The target was a DUF4412 domain-containing protein from Bacteroidota, and the sequence used may represent a single domain of it. Its binding site lay mainly along an extended strand and the loop that follows.

Target sequence: MKNVFIFILMLLSASTMSYSQQASLTIINKSEREMTTKVMQGTEKKSTLHKTVTIAPKGKELIYFSETGRYFTKTMAVLLSKDTLTLNDTLYSKGTPFEVIADSKRGYSNITMKFIVKESKKPILDGSFPITRKEYDEN

Starting minibinder, 77 residues: DEKKYPYIFFPKVKIKFNDGNGNIITLSLGGGDDDFDFDDDDDFDDLDVDELEKRYKRYRKKQKKFLKKLEDLEEDQ

In silico complex, binder last:
């Protein structure tokens, strides 16, 4: 047990060190909602899906990038109803575009984002934008 | 007209570059010593939307400076 555990821990540590040499995005879900986030590569007018992640309530997820470029997120945030006769409360949003560097000569971006849900009379203009289900589902 | 909005708070960004001489240059945007505290506490839950907008405008100014530095480093390579 002792030697196998130490060996496994060393392998995990080596993998973690490899992660520090890659471009990454950590999404921290500070809400009570389950969030399914699409990380899109490109612009809002022309984009492709890079990765979809599901982030548990109060959880976090790590996304890696191999290609330098412009990215943005689209997030579906669901609060599950306890009553089976009541629909889930679902919100859709997109984030402000961001740049990722993933290039051994130029460098690697390491980005951390916090996602929350806030009651408000107005959205924050450039921080987060409500979108429709159709906009979320596209691509 | 109060609605729930999923918010993405202002990214904490760190970029590590090789400067061509073997040195590592770190550019940072956000983090523990500016107007946006990314440490794990509940201060975002206490802020109203007007204060969040004010902090966002300051973040955008820093982001523009950060992007300019990034462009300058790309031209030097």
């Amino acid at each position: 047990m002792k030697n196998v555990f130490i060996f496994i821990l060393m392998l995990l540590s080596a993998s973690t060190m490899s992660y520090s040499q890659q471009a990454s995005l950590t999404i921290i879900n500070k809400s009570e909602r389950e969030m399914t986030t699409k990380v899109m590569q490109g612009t809002e007018k022309k984009s492709t899906l890079h990765k979809t992640v599901t982030i548990a309530p109060k959880g976090k997820e790590l996304i890696y990038f191999s290609e330098t470029g412009r990215y943005f997120t689209k997030t579906m945030a669901v609060l599950l109803s306890k009553d089976t006769l009541t629909l889930n409360d679902t919100l859709y949003s997109k984030g402000t575009p961001f740049e990722v560097i993933a290039d051994s000569k130029r460098g690697y971006s390491n980005i951390t984002m916090k996602f929350i849900v806030k009651e408000s009379k107005k959205p924050i203009l450039d921080g987060s934008f409500p979108i429709t289900r159709k906009e979320y589902d596209e691509n | 007209d109060e609605k729930k909005y999923p918010y993405i708070f202002f990214p904490k960004v760190k970029i590590k570059f090789n400067d061509g001489n073997g040195n590592i240059i770190t550019l940072s945007l956000g983090g523990g010593d500016d107007d946006f505290d990314f440490d794990d506490d509940d201060d975002f839950d206490d802020l109203d939307v007007d204060e969040l907008e004010k902090r966002y405008k300051r973040y955008r100014k820093k982001q523009k400076k950060f992007l300019k530095k990034l462009e300058d480093l790309e031209e030097d390579q």

All structures and binding outcomes described here were computed rather than measured.

In the starting model, the binder's first two strands paired, backbone to backbone, with the target from Tyr108 to Ser120. An acidic binder segment containing a short first helix lay beside the target's Lys114 and Lys118, and a second helix reached the target loop around Ile124. Each trial modified the incumbent, the best design up to that point.

The first trial introduced p.Asn18Glu+p.Asp40Tyr+p.Leu47Tyr, and all told, the variant was predicted to bind about as well as the starting design. In the second strand, Glu18 lost the marginal contact of Asn18 with the target's Lys105 and Arg106. Of the loop residues, Tyr40 gained hydrogen bonds to the target's Lys114 and the backbone of Thr112, while Tyr47 kept the backbone bond to Lys118. The added bonds brought no evident net benefit, and the starting design remained the incumbent.

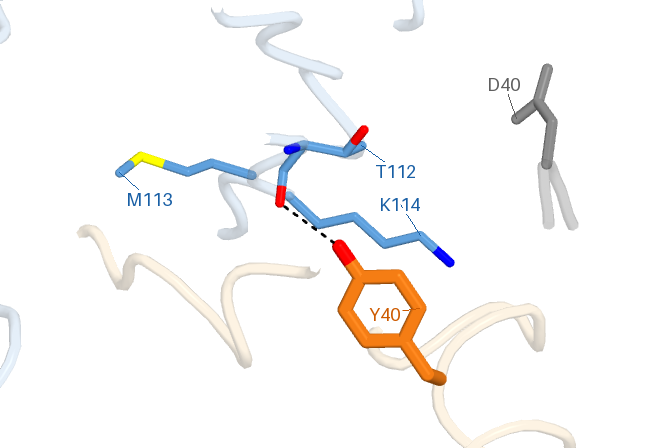
Close-up of p.Asp40Tyr near target Thr112 and Lys114, with the old binder laid onto the new pose; old side chains are gray, new ones orange and target residues blue. Throughout, dashed lines are the polar contacts of just the one model drawn; some don't hold up in repeat predictions, and the text doesn't count them.

Given p.Glu53Asp, the binder was expected to bind much as before. Glu53, in the second helix, had formed a salt bridge with the target's Lys122 and rested against Ile124, whereas the shorter aspartate only grazed Leu125 and Asp126. The bridge therefore seemed dispensable, perhaps because water competes well for exposed charges. The incumbent was unchanged.

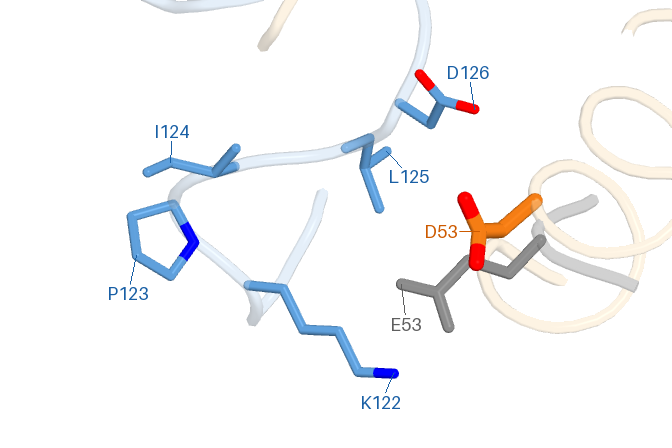
Position 53 in p.Glu53Asp, beside the target loop from Lys122 to Asp126.

With p.Leu47Ile+p.Glu74Asp, predicted binding stayed put. Loop residue 47 again kept its bond to the target's Lys118, as befits an interaction made through the backbone. Shortening Glu74, near the end of the second helix, removed a salt bridge with the target's Arg106 at no apparent net cost. Neither substitution was kept.

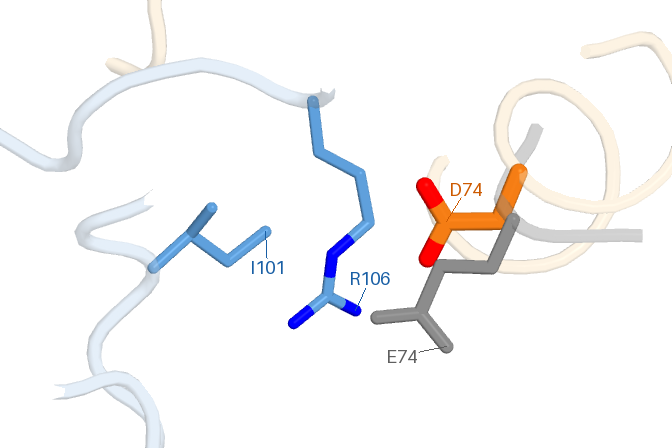
The p.Glu74Asp substitution, shown with target Ile101 and Arg106.

The p.Leu67Phe+p.Leu70Met variant was, on balance, modelled as binding no differently. Both positions lay in the second helix. Residue 67 had no stable target contact in either form, and Met70 lay against the target's Ile101 as leucine had, one hydrophobic side chain standing in for another. The incumbent stayed.

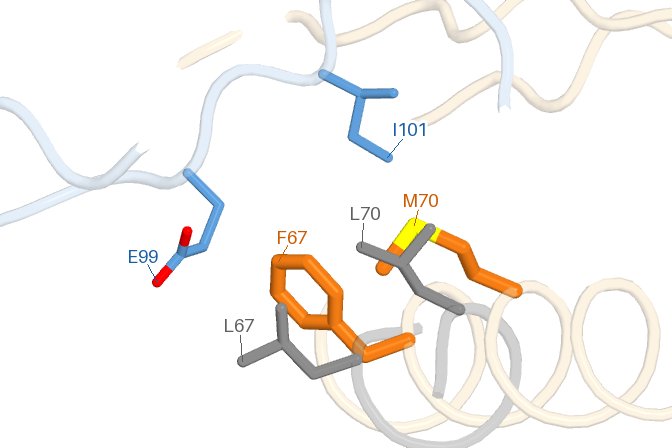
The p.Leu67Phe+p.Leu70Met pair, with target Glu99 and Ile101.

A binder carrying p.Tyr7Leu was predicted to bind about equally well. In the first strand, leucine preserved the backbone pairing with the target's Ile116 and the packing against Ile116, Lys118 and Ile124, but lost the tyrosine's hydrogen bond to the backbone of Lys122. Hydrophobic bulk appeared sufficient here, though the substitution was not adopted.

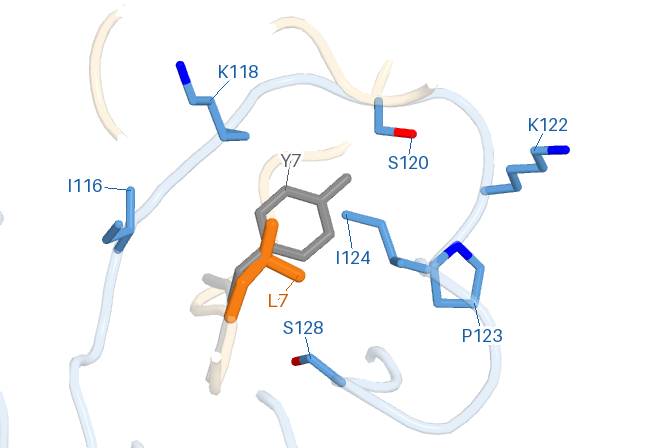
Position 7 in p.Tyr7Leu, among target Ile116, Lys118, Lys122 and Ile124.

Under p.Glu2Arg+p.Phe9Arg+p.Tyr56Leu, computed binding went down. Glu2, near the amino terminus, had touched the target's Lys121; Phe9, just past the first strand, had covered Lys114 and Ile116; and Tyr56, in the second helix, had met Asp126. The variant could not be placed on the target with confidence, so its contacts were unknown. Arginine would plausibly suit a hydrophobic contact beside a lysine poorly, but no single substitution could be blamed. The variant was discarded.

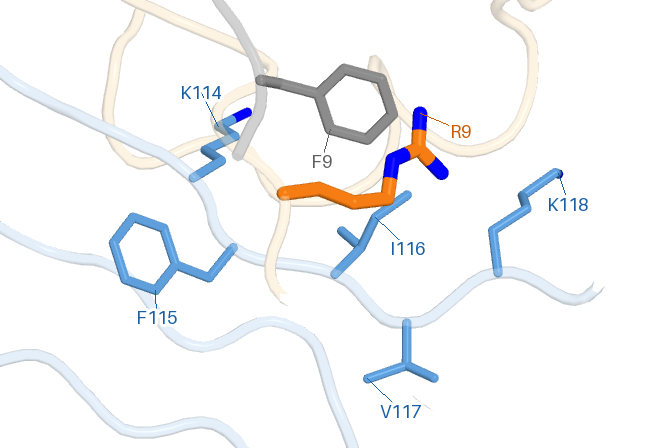
The p.Phe9Arg substitution beside target Lys114 and Ile116, with the variant laid onto the earlier design's pose.

Overall, p.Phe44Met+p.Tyr56Phe left predicted affinity about the same. In the first helix, Met44 kept the phenylalanine's contact with the target's Ile116 and added Lys114, but lost a backbone hydrogen bond to Lys118. Phe56 still lay against the target's Asp126 and also reached Gly127, suggesting that the tyrosine hydroxyl contributed little. The starting design was retained.

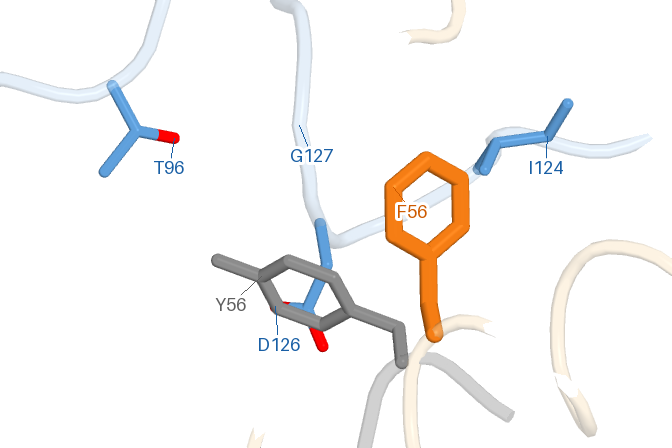
The p.Tyr56Phe substitution, with target Ile124, Asp126 and Gly127.

When given p.Asn18Leu+p.Asp45Glu, the binder was expected to bind the target better. Leu18, like the asparagine, made only marginal contact. In the first helix, Glu45 kept the backbone bond to the target's Lys118 and, being longer than aspartate, reached Lys58 to form a salt bridge. Contacts also shifted along the first strand, where binder Pro6 now met the target's Phe115. The new bridge was a plausible contributor, although it was not tested alone. This variant became the incumbent.

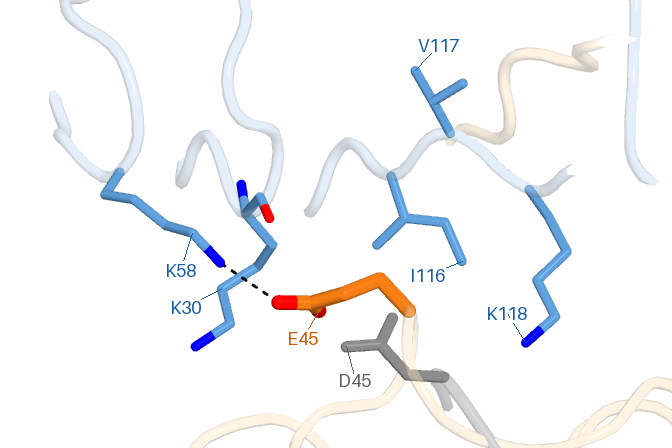
Position 45 in p.Asp45Glu, with target Lys58 and Lys118.

With p.Pro6Leu+p.Phe9Met+p.Lys16Thr, predicted binding went up. Pro6, in the first strand, had touched the target's Ser93 and Phe115, and leucine extended this packing to Met35 and Thr75. Leucine also suits a strand better than proline, which lacks an amide hydrogen. Met9 and, in the second strand, Thr16 preserved the backbone pairing with the target's Lys114 and Tyr108, respectively. Fuller packing at position 6 was the most visible explanation, but the substitutions were not separated, and all three were carried forward.

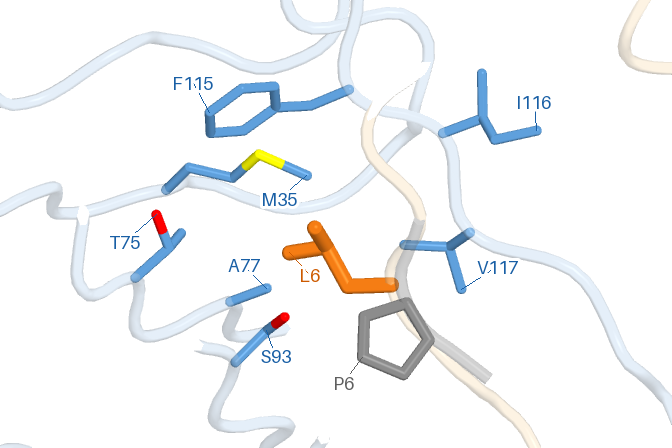
The p.Pro6Leu substitution among target Met35, Thr75, Ser93 and Phe115.

Taken as a whole, the p.Lys4Ile+p.Ile8Leu+p.Arg60Lys variant was predicted to bind more weakly. In the first strand, Ile4 still touched the target's Leu91 but gave up the lysine's salt bridge with Asp89, while Leu8 kept the target's Met113 and Phe115 but lost Ser128. In the second helix, Lys60 failed to reproduce the arginine's packing and salt bridge with the target's Asp126. Any of these losses could have mattered, and the incumbent stood.

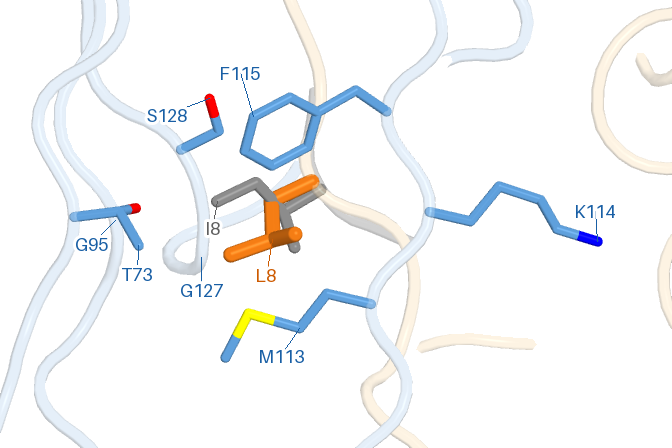
Position 8 in p.Ile8Leu, with target Met113, Phe115 and Ser128.

If given p.Tyr5Trp+p.Ile8Arg+p.Phe38Tyr, the binder was expected to bind worse. Trp5 kept the first strand's pairing with the target's Lys118 but shifted its packing from Lys122 and Pro123 to Ile124 and Pro130. Arg8 hydrogen-bonded to the backbone of the target's Thr96, yet brought a charge against hydrophobic Met113 and Phe115, which may have been costly. Loop residue 38 lost its backbone bond to the target's Lys114. The variant was set aside.

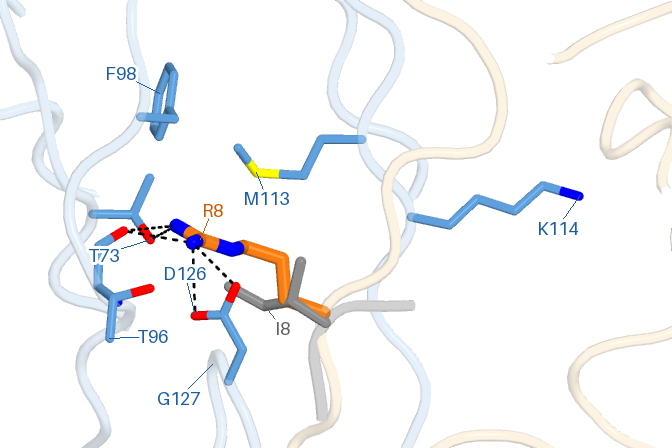
The p.Ile8Arg substitution, with target Thr96, Phe98 and Met113.

Computed binding fell with p.Lys12His+p.Val13Gln, both in the second strand. His12 still paired with the target's Thr112, and Gln13 still lay against Ile111, so the local contacts offered little explanation. Valine is nonpolar and favors strands, however, and may have suited that isoleucine better than polar glutamine did. The incumbent was kept.

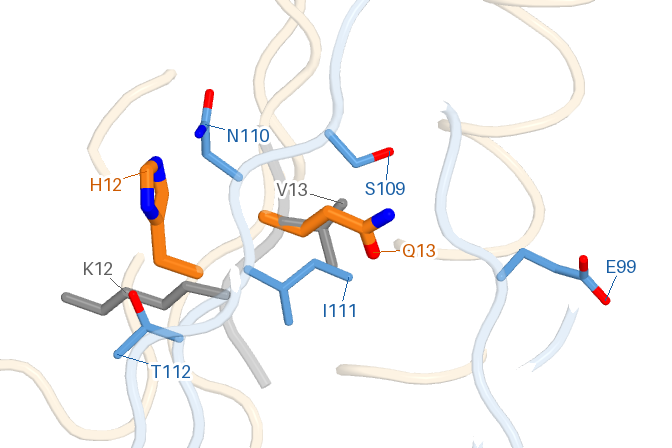
The p.Lys12His+p.Val13Gln pair, opposite target Ile111 and Thr112.

All told, p.Leu6Pro+p.Glu45Asp, which restored two starting residues, was predicted to weaken binding greatly. Pro6 lost the leucine's packing against the target's Met35, Thr75, Ser93 and Phe115, together with its backbone bond to Ser128, and Asp45 no longer reached the target's Lys58. This supported the value of Leu6 and Glu45 as a pair without apportioning it, and both stayed in the incumbent.

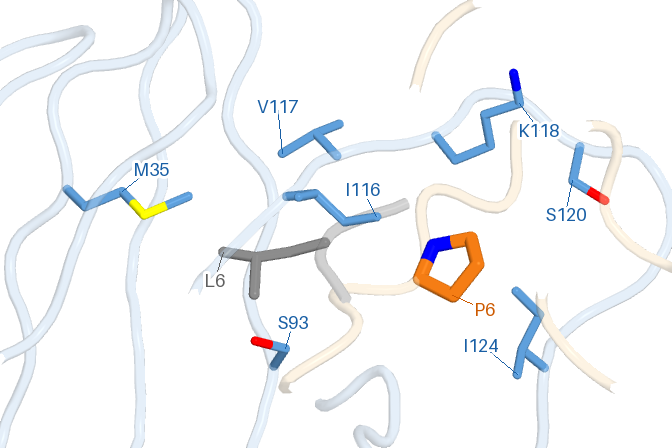
Position 6 in p.Leu6Pro, with target Met35, Ser93, Ile116 and Val117.

With p.Val13His+p.Lys14Tyr+p.Thr16Ile in its second strand, the binder was expected to bind far worse. His13 still touched the target's Ile111, residues 14 and 16 still paired with Asn110 and Tyr108, and Tyr14 even added packing against Asn110. Elsewhere, binder Leu52 and Tyr56 lost contact with the target's Leu125. The contacts did not readily explain so large a decline, although a more polar residue had again replaced Val13. The variant was not pursued.

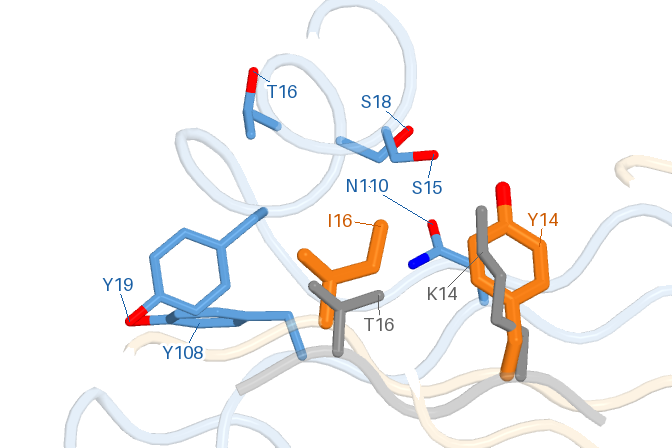
The p.Lys14Tyr and p.Thr16Ile substitutions, with target Tyr108 and Asn110.

Predicted binding held steady with p.Asp41Gln. Asp41, in the first helix, had formed a salt bridge with the target's Lys114, which neutral glutamine only brushed. Other acidic binder residues nearby may have made that charge redundant. The incumbent was unchanged.

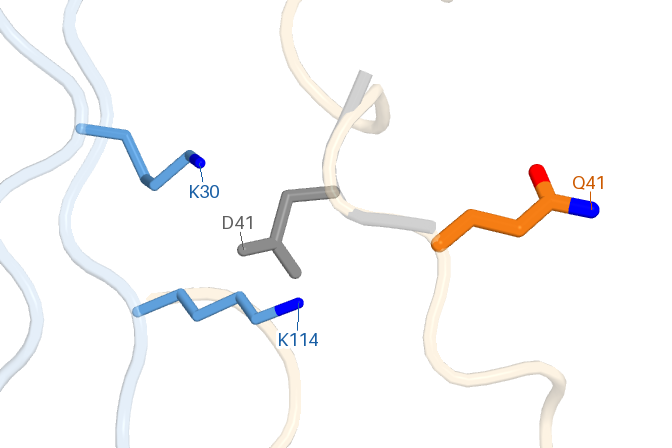
The p.Asp41Gln substitution, with target Lys30 and Lys114.

The p.Phe17Leu variant was modelled as binding the target more strongly. At this second-strand position, both side chains made only slight contact with the target's Arg106 and Gly107. The differences lay on either side, where binder Thr16 gained packing against the target's Tyr108 and binder Leu18 formed a backbone-to-backbone hydrogen bond with Arg106. The smaller residue may have let the strand settle and extend its pairing. This variant became the incumbent.

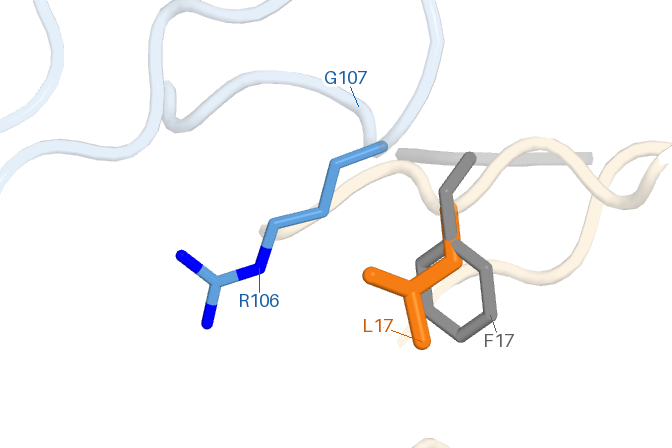
Position 17 in p.Phe17Leu, beside target Arg106 and Gly107.

The best design overall thus carried p.Pro6Leu+p.Phe9Met+p.Lys16Thr+p.Phe17Leu+p.Asn18Leu+p.Asp45Glu. It was predicted to bind far better than the starting design, with a confidently modelled interface.

Final sequence: DEKKYLYIMFPKVKITLLDGNGNIITLSLGGGDDDFDFDDDDDFEDLDVDELEKRYKRYRKKQKKFLKKLEDLEEDQ

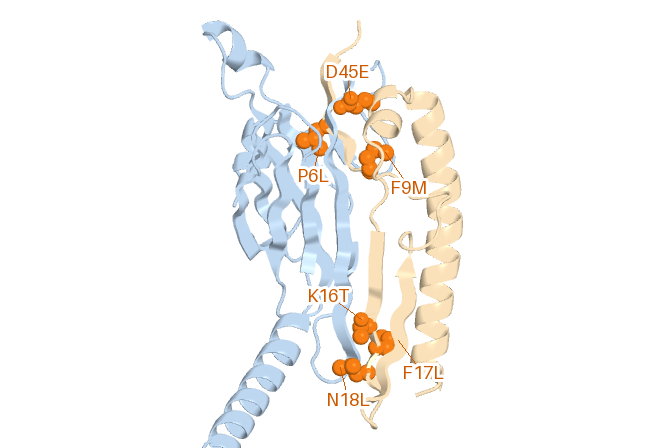
The final complex, with the target pale blue, the binder pale orange and side chains that differ from the start as orange spheres.

Taken together, the predictions favored a binder that paired its backbone along the target from Arg106 to Ser120 and covered the adjoining hydrophobic surface. The preferred binder residues were leucine at position 6 against the target's Met35, Thr75 and Phe115, isoleucine at 8 against Met113 and Phe115, and valine at 13 against Ile111. Position 7 accepted tyrosine or leucine, position 9 phenylalanine or methionine, and position 56 either tyrosine or phenylalanine. Leucine in place of phenylalanine at 17 was the only gain traced to a single substitution.

Among the binder's charged residues, the predictions favored keeping Glu45, which reached the target's Lys58, and more tentatively Lys4 and Arg60, opposite the target's Asp89 and Asp126. Salt bridges from binder positions 41, 53 and 74 appeared dispensable. The choices to avoid, each inferred from substitutions made in combination, were proline at position 6, leucine or arginine at 8, arginine at 9, polar residues at 13 and the shorter aspartate at 45.